Side-chain requirements of an antibody Fv directed at a Clostridium VanZ-like protein

The site on this VanZ-like domain-containing protein poses a mixed chemical problem. Lysines lie among aromatic and aliphatic side chains on a largely helical surface, so a binder must cover nonpolar patches while accommodating the positive charges beside them. All structures and effects described here come from structure prediction, not measurement, and real binding may differ.

Target sequence: MNKKLKWFLLIAWMCIIFWFSHQPSIQSDEQSYLVISMLRTIGINFNGIFGELSNFIIRKLGHFTEYFILYILFYNVLKEYFKFKSSILLSIVFVFLYACSDEFHQLFVIGREGSIKDVILDTSGGMMGMLIVYIKNKIKYVSTL

Starting Fv: VH: QVQLVQSGAEVKKPGSSVKVSCKASGGDILEYRISWVRQAPGQGLEWMGWILLFVESRNYAQKFQGRVIITADESSNTAYMELNSLKSEDTAVYYCAKIDLGLLSEDDGDDRTELDIWGQGTMVTVSS VL: DIVLTQTPLSLPVSLGDQASISCRSSQSVVDSNGNNYLHWYLQKPGQSPKLLIYKASNRASGVPDRFSGSGSGTDFTLKISRVEAEDLGVYFCSQVVSKTTYTFGAGTKLELK

Numbering is sequential along each chain. Binder residues are marked HC (heavy chain) or LC (light chain), and unmarked residues belong to the target. In the starting model, HC Phe54 lies against Phe84, Tyr134, Asn137, Lys138 and Tyr141, while HC Leu52, HC Leu101 and HC Leu103 also meet Tyr141. Each round is built on and compared with the current lead, initially the starting Fv.

1. With HC Asp111→Val, the binder is predicted to bind about as before. In CDR-H3, valine rests against Thr144, which aspartate only grazes, and the HC Leu103 backbone gains a hydrogen bond to Lys140. However, HC Leu101 loses Thr144, so the changes may cancel. The lead is unchanged.

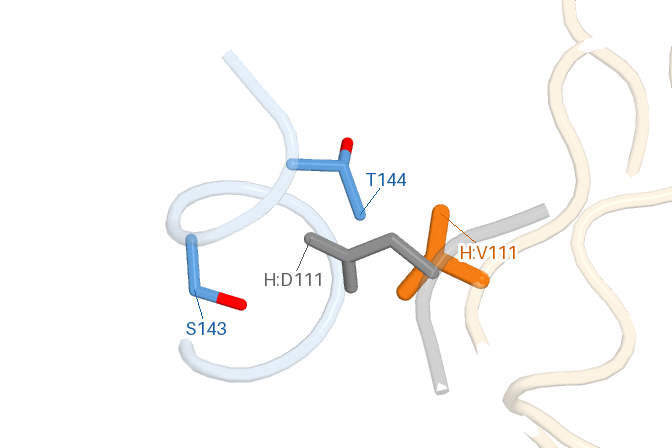
HC Asp111→Val beside Ser143 and Thr144, with the old side chain gray, the new one orange and target residues blue. Dashes in these pictures mark polar contacts in a single prediction; some don't hold up in repeat predictions, and the text doesn't count them.

2. The modelled interaction of the HC Glu106→Val variant is far weaker than that of the current lead. This CDR-H3 glutamate only skims Met1 and Lys6, and the variant cannot be placed reliably. Removing a carboxylate near a lysine-rich surface may cost electrostatic attraction. The mutation is dropped.

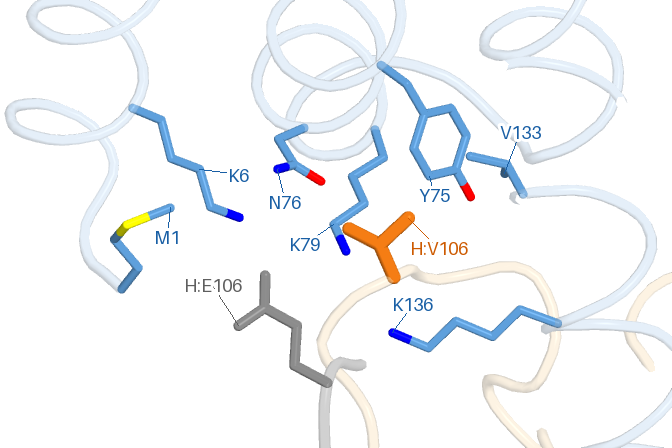
HC Glu106→Val overlaid on the earlier design's pose, with target residues including Met1, Lys6 and Lys79.

3. For HC Val55→Trp, the predicted hold on the target is much looser. Valine in CDR-H2 sits against Val142, whereas the tryptophan variant has no dependable binding geometry. A rigid indole may be too bulky for this spot, and the valine stays.

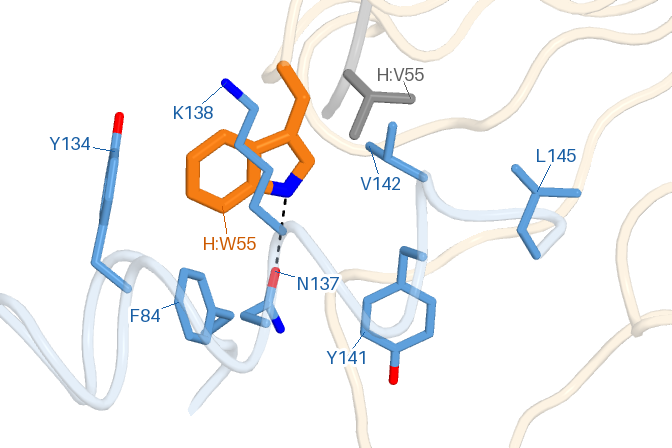
HC Val55→Trp with target residues including Lys138, Tyr141, Val142 and Leu145.

4. With HC Gly26→Ala + HC Arg33→Lys + HC Asp108→Asn + HC Asp111→Asn, binding is expected to stay much the same. Arginine hydrogen-bonds to Thr144, including its backbone, while lysine barely reaches it. The asparagines give up marginal contacts with Lys140 and Thr144, and HC position 26 has no lasting partner either way. A new bond from the HC Leu103 backbone to Lys140 may offset the losses. The set is not adopted.

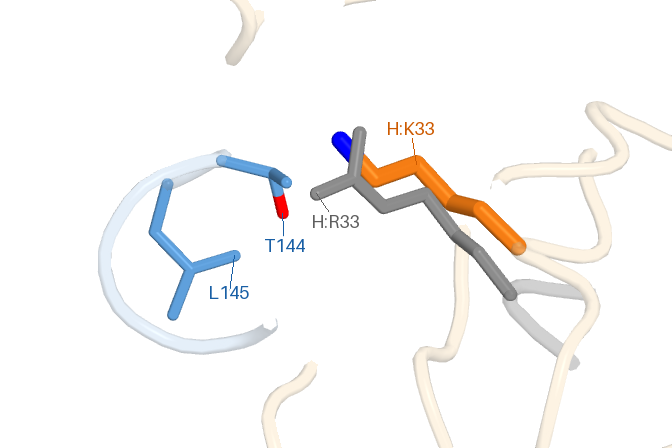
HC Arg33→Lys beside Thr144 and Leu145.

5. The HC Gly26→Leu + HC Leu52→Phe + HC Val55→Thr variant loses much of the current lead's predicted strength. The glycine makes no steady contact, but the other two positions cover Tyr141 and Val142. Added bulk and polarity could disturb that packing, although the uncertain structure singles out no mutation. None is kept.

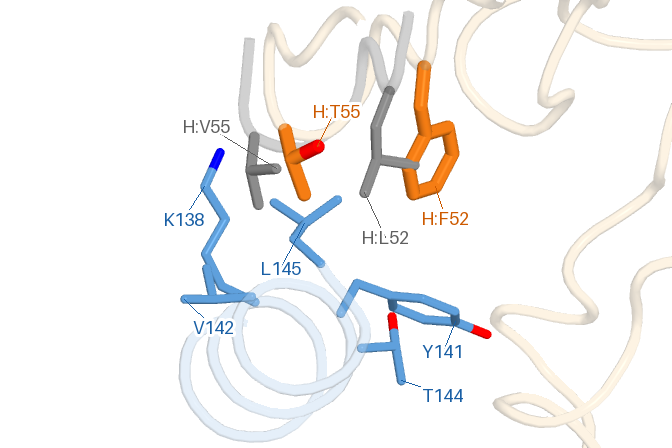
HC Val55→Thr and HC Leu52→Phe with target residues including Tyr141, Val142 and Leu145.

6. For HC Glu31→Leu + HC Val55→Phe + LC Lys99→His, the computed hold is far looser, and the set is discarded. Leucine cannot reproduce the glutamate's hydrogen bond to the Phe84 backbone, phenylalanine puts a ring where valine meets Val142, and histidine replaces a lysine that brushes Thr144. Without a trustworthy complex, their contributions cannot be separated.

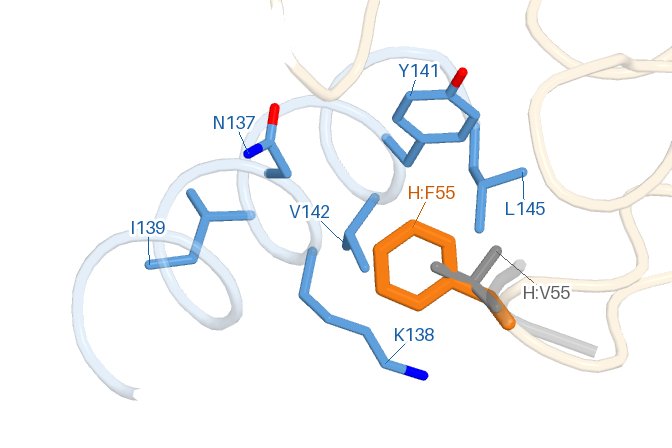
HC Val55→Phe overlaid on the earlier design's pose, with target residues including Tyr141 and Val142.

7. With HC Leu30→Ser, the binder is predicted to bind less avidly, and its placement becomes uncertain. The leucine only lightly touches Tyr141, so contacts do not explain the loss. It may help shape CDR-H1, and it is retained.

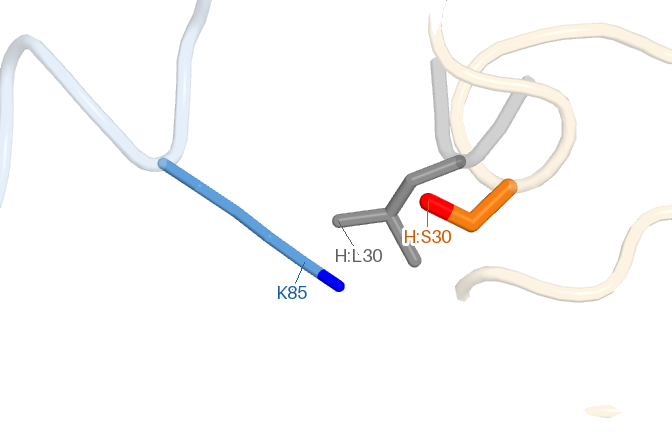
HC Leu30→Ser beside Lys85.

8. The HC Val55→Gln variant interacts far more weakly than the current lead in the prediction, with no settled binding mode. A polar amide is probably a poor substitute for hydrocarbon against Val142. The lead stands.

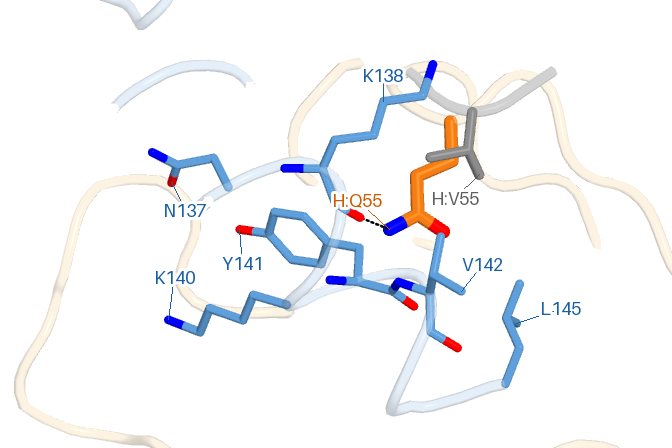
HC Val55→Gln with target residues including Lys138, Tyr141, Val142 and Leu145.

9. For HC Asp107→Glu, the predicted hold is neither appreciably tighter nor looser. Both acids make only glancing contact with Lys140, so the extra methylene appears to add little. Aspartate remains.

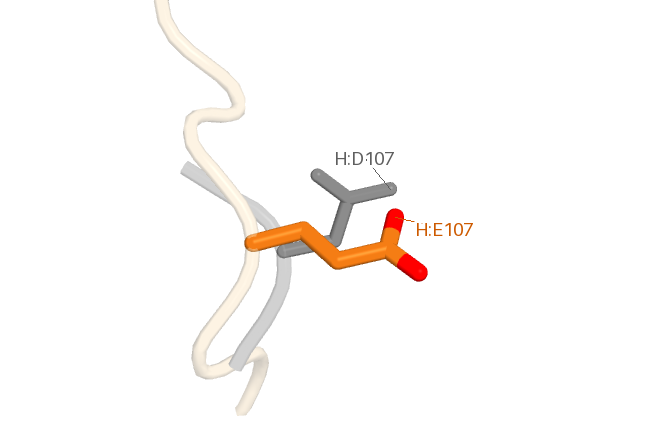
HC Asp107→Glu, with no target residue close enough to be drawn.

10. With HC Gly27→Asp + HC Phe54→Leu + HC Leu104→Tyr + HC Asp111→Thr, predicted binding falls steeply, and the set is rejected. HC Gly27, HC Leu104 and HC Asp111 lie at the fringe, near Lys83, Tyr75 and Lys79, and Thr144, respectively. The extensively packed phenylalanine is the obvious suspect, but this variant neither isolates it nor yields a reliable structure.

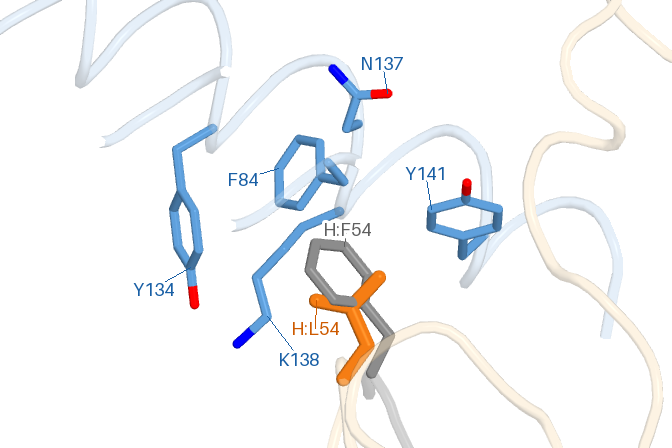
HC Phe54→Leu among Phe84, Tyr134, Asn137, Lys138 and Tyr141.

11. The HC Arg33→Asn + HC Leu104→Phe + HC Ser105→Asp + HC Asp108→Asn variant falls far below the current lead in computed strength. Asparagine is probably too short to keep the arginine's bonds to Thr144, though round 4 tolerates their loss. The three replaced CDR-H3 residues contact the target weakly at most. With the variant's position unresolved, the cause is unclear, and nothing is carried forward.

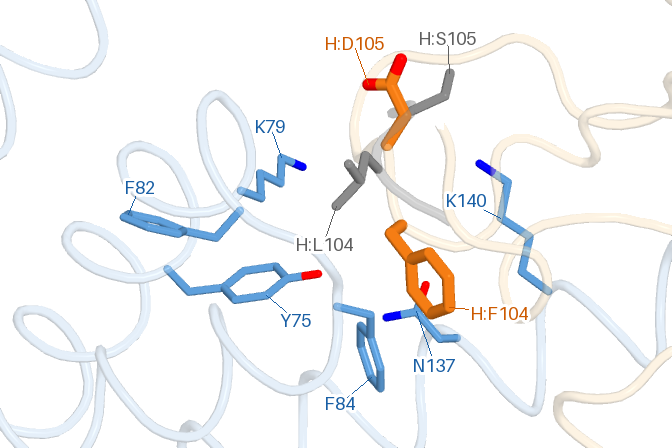
HC Leu104→Phe and HC Ser105→Asp with target residues including Tyr75, Lys79 and Lys140.

12. For HC Gly27→Tyr, the modelled hold is much looser, with no credible docked arrangement. Glycine's faint contact with Lys83 hardly accounts for this. CDR-H1 may need its backbone freedom or lack room for a ring, and the glycine stays.

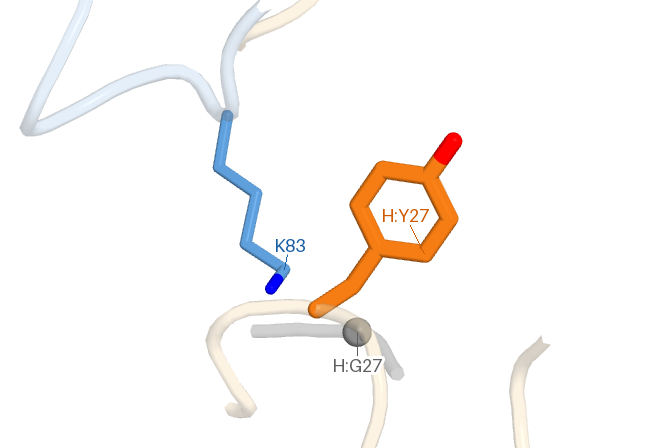
HC Gly27→Tyr overlaid on the earlier design's pose, beside Lys83.

13. With HC Glu31→Asp + HC Leu101→Pro + HC Ser105→Val + LC Thr100→Ile, the binder is expected to bind far less avidly. Aspartate may fall short of the Phe84 backbone, and proline replaces a leucine lying on Tyr141 and Thr144. The threonine rests on Leu145, while the serine has no steady partner. The variant's structure is too uncertain to assign a cause, and the lead is unchanged.

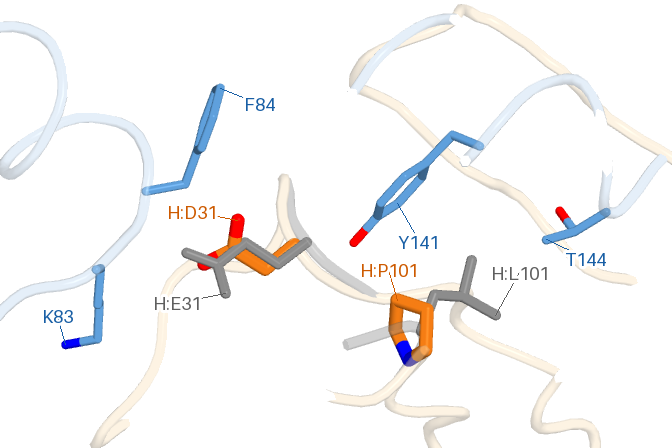
HC Glu31→Asp and HC Leu101→Pro overlaid on the earlier design's pose, with Lys83, Phe84, Tyr141 and Thr144.

14. The HC Phe54→Leu variant loses a great deal of predicted strength and cannot be positioned with assurance. Leucine is hydrophobic but presumably cannot match the ring's broad, flat surface between Phe84, Tyr134 and Tyr141. This mutation alone could account for round 10, and it is not kept.

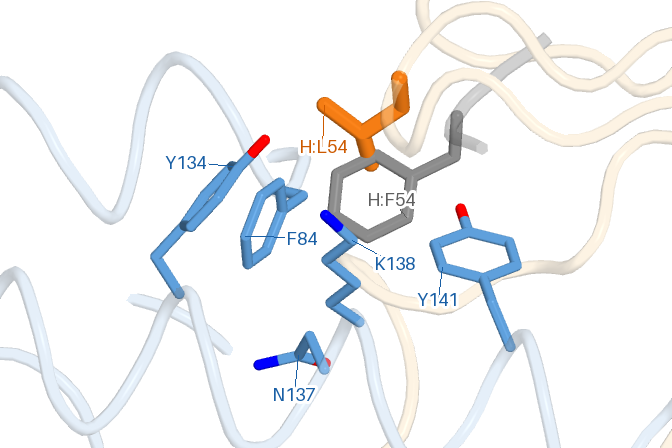
HC Phe54→Leu with Phe84, Tyr134, Asn137, Lys138 and Tyr141.

15. For HC Glu106→Asp, the predicted hold is tighter. Where glutamate skims Met1 and Lys6, aspartate forms salt bridges with Lys6 and Lys79. The HC Leu103 backbone also bonds to Lys140, although HC Phe54 loses Tyr134 and the new carboxylate lies near the like-charged Glu80. Together with round 2, this suggests that the charge matters and that the shorter side chain places it better. The variant becomes the current lead.

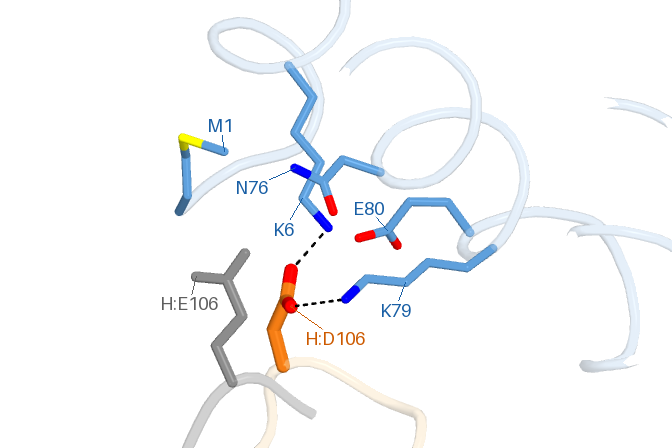
HC Glu106→Asp with Met1, Lys6, Asn76, Lys79 and Glu80.

16. With HC Glu31→Arg + HC Leu103→Asp + LC Ser98→Glu, the binder is predicted to bind more avidly, and all three are carried forward. In the preceding lead, HC Glu31 bonds only through its backbone, to Tyr141. Arginine hydrogen-bonds to Tyr75, Asn137 and Tyr141 and lies against Phe84. HC Asp103 trades leucine's packing on Lys140 and Tyr141 for packing on Tyr75 and Lys79, a hydrogen bond to the former and a salt bridge to the latter, while keeping its backbone bond to Lys140. LC position 98 has no stable contact in either form. Nearby, HC Asp28 gains a bond to the Phe84 backbone and HC Phe54 regains Tyr134 but loses its bond to Lys138, while HC Leu104 leaves Phe84 and Tyr141. The enlarged polar network plausibly explains the gain, though no mutation is isolated.

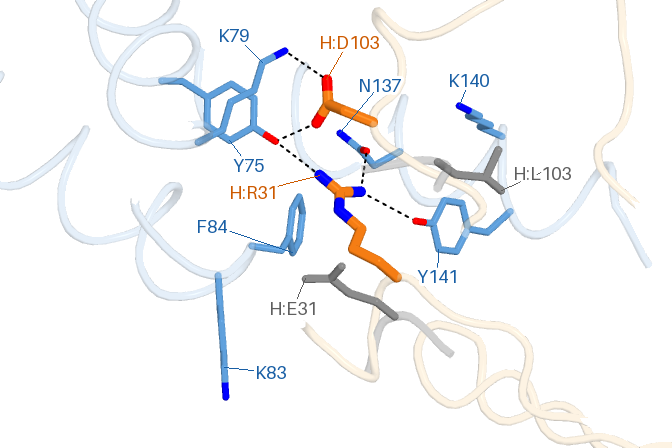
HC Leu103→Asp and HC Glu31→Arg with target residues including Tyr75, Lys79, Phe84, Asn137 and Tyr141.

17. The HC Val55→Leu + HC Ile99→Val + HC Leu104→Trp + HC Asp111→Val variant gains predicted strength over the current lead and replaces it. HC Leu55 adds Lys138 to valine's contacts with Tyr141, Val142 and Leu145. HC Trp104 extends packing from Lys136 to Asn137, keeping the backbone bond to Asn137. HC Val111 meets Thr144, where aspartate has no steady contact, and HC position 99 stays out of the interface. LC Lys99 gains a bond to the Ser143 backbone, while HC Arg33 loses one of its bonds to Thr144. Broader packing may be responsible, but the credit is shared, and HC Asp111→Val alone is neutral in round 1.

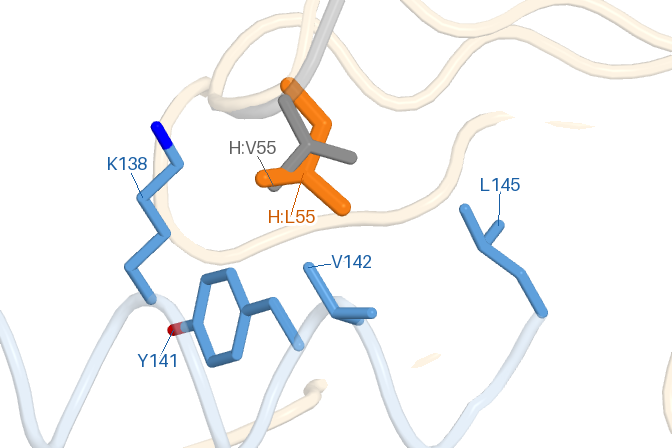
HC Val55→Leu with Lys138, Tyr141, Val142 and Leu145.

The best design combines the mutations of rounds 15, 16 and 17. It is predicted to bind far better than the starting Fv, with a confidently modelled interface.

Final Fv: VH: QVQLVQSGAEVKKPGSSVKVSCKASGGDILRYRISWVRQAPGQGLEWMGWILLFLESRNYAQKFQGRVIITADESSNTAYMELNSLKSEDTAVYYCAKVDLGDWSDDDGDVRTELDIWGQGTMVTVSS VL: DIVLTQTPLSLPVSLGDQASISCRSSQSVVDSNGNNYLHWYLQKPGQSPKLLIYKASNRASGVPDRFSGSGSGTDFTLKISRVEAEDLGVYFCSQVVEKTTYTFGAGTKLELK

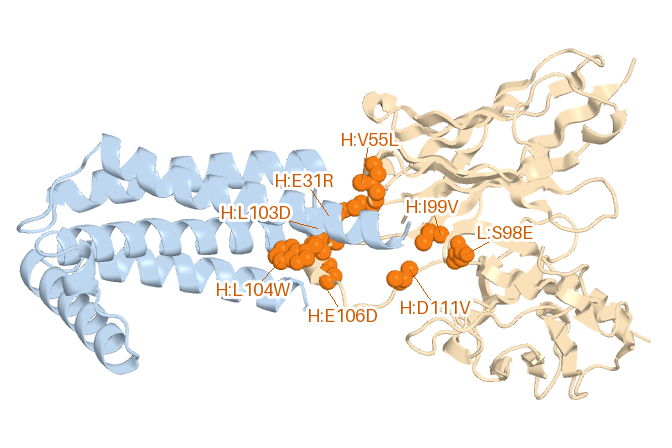
The final complex, with the target pale blue, the binder pale orange and side chains that differ from the start as orange spheres.

For this target, the predictions favor a nonpolar core around Tyr141, with an aromatic ring at HC 54 and aliphatic side chains at HC 52, HC 55 and HC 101. HC Trp50 and LC Thr100 cover Leu145. Around the core, they favor short acids facing lysines: HC Asp106 and HC Asp103 pair with Lys79, and HC Asp107 with Lys140. HC Arg31, bridging Tyr75, Asn137 and Tyr141, and HC Trp104, lying along Lys136 and Asn137, also fit, although both are supported only in combination.

The predictions disfavor leucine at HC 54, bulky aromatic or polar residues at HC 55, and replacing the HC 106 acid with valine. They also argue against tyrosine at HC 27 and serine at HC 30, where sparse starting contacts conceal a sensitivity to mutation.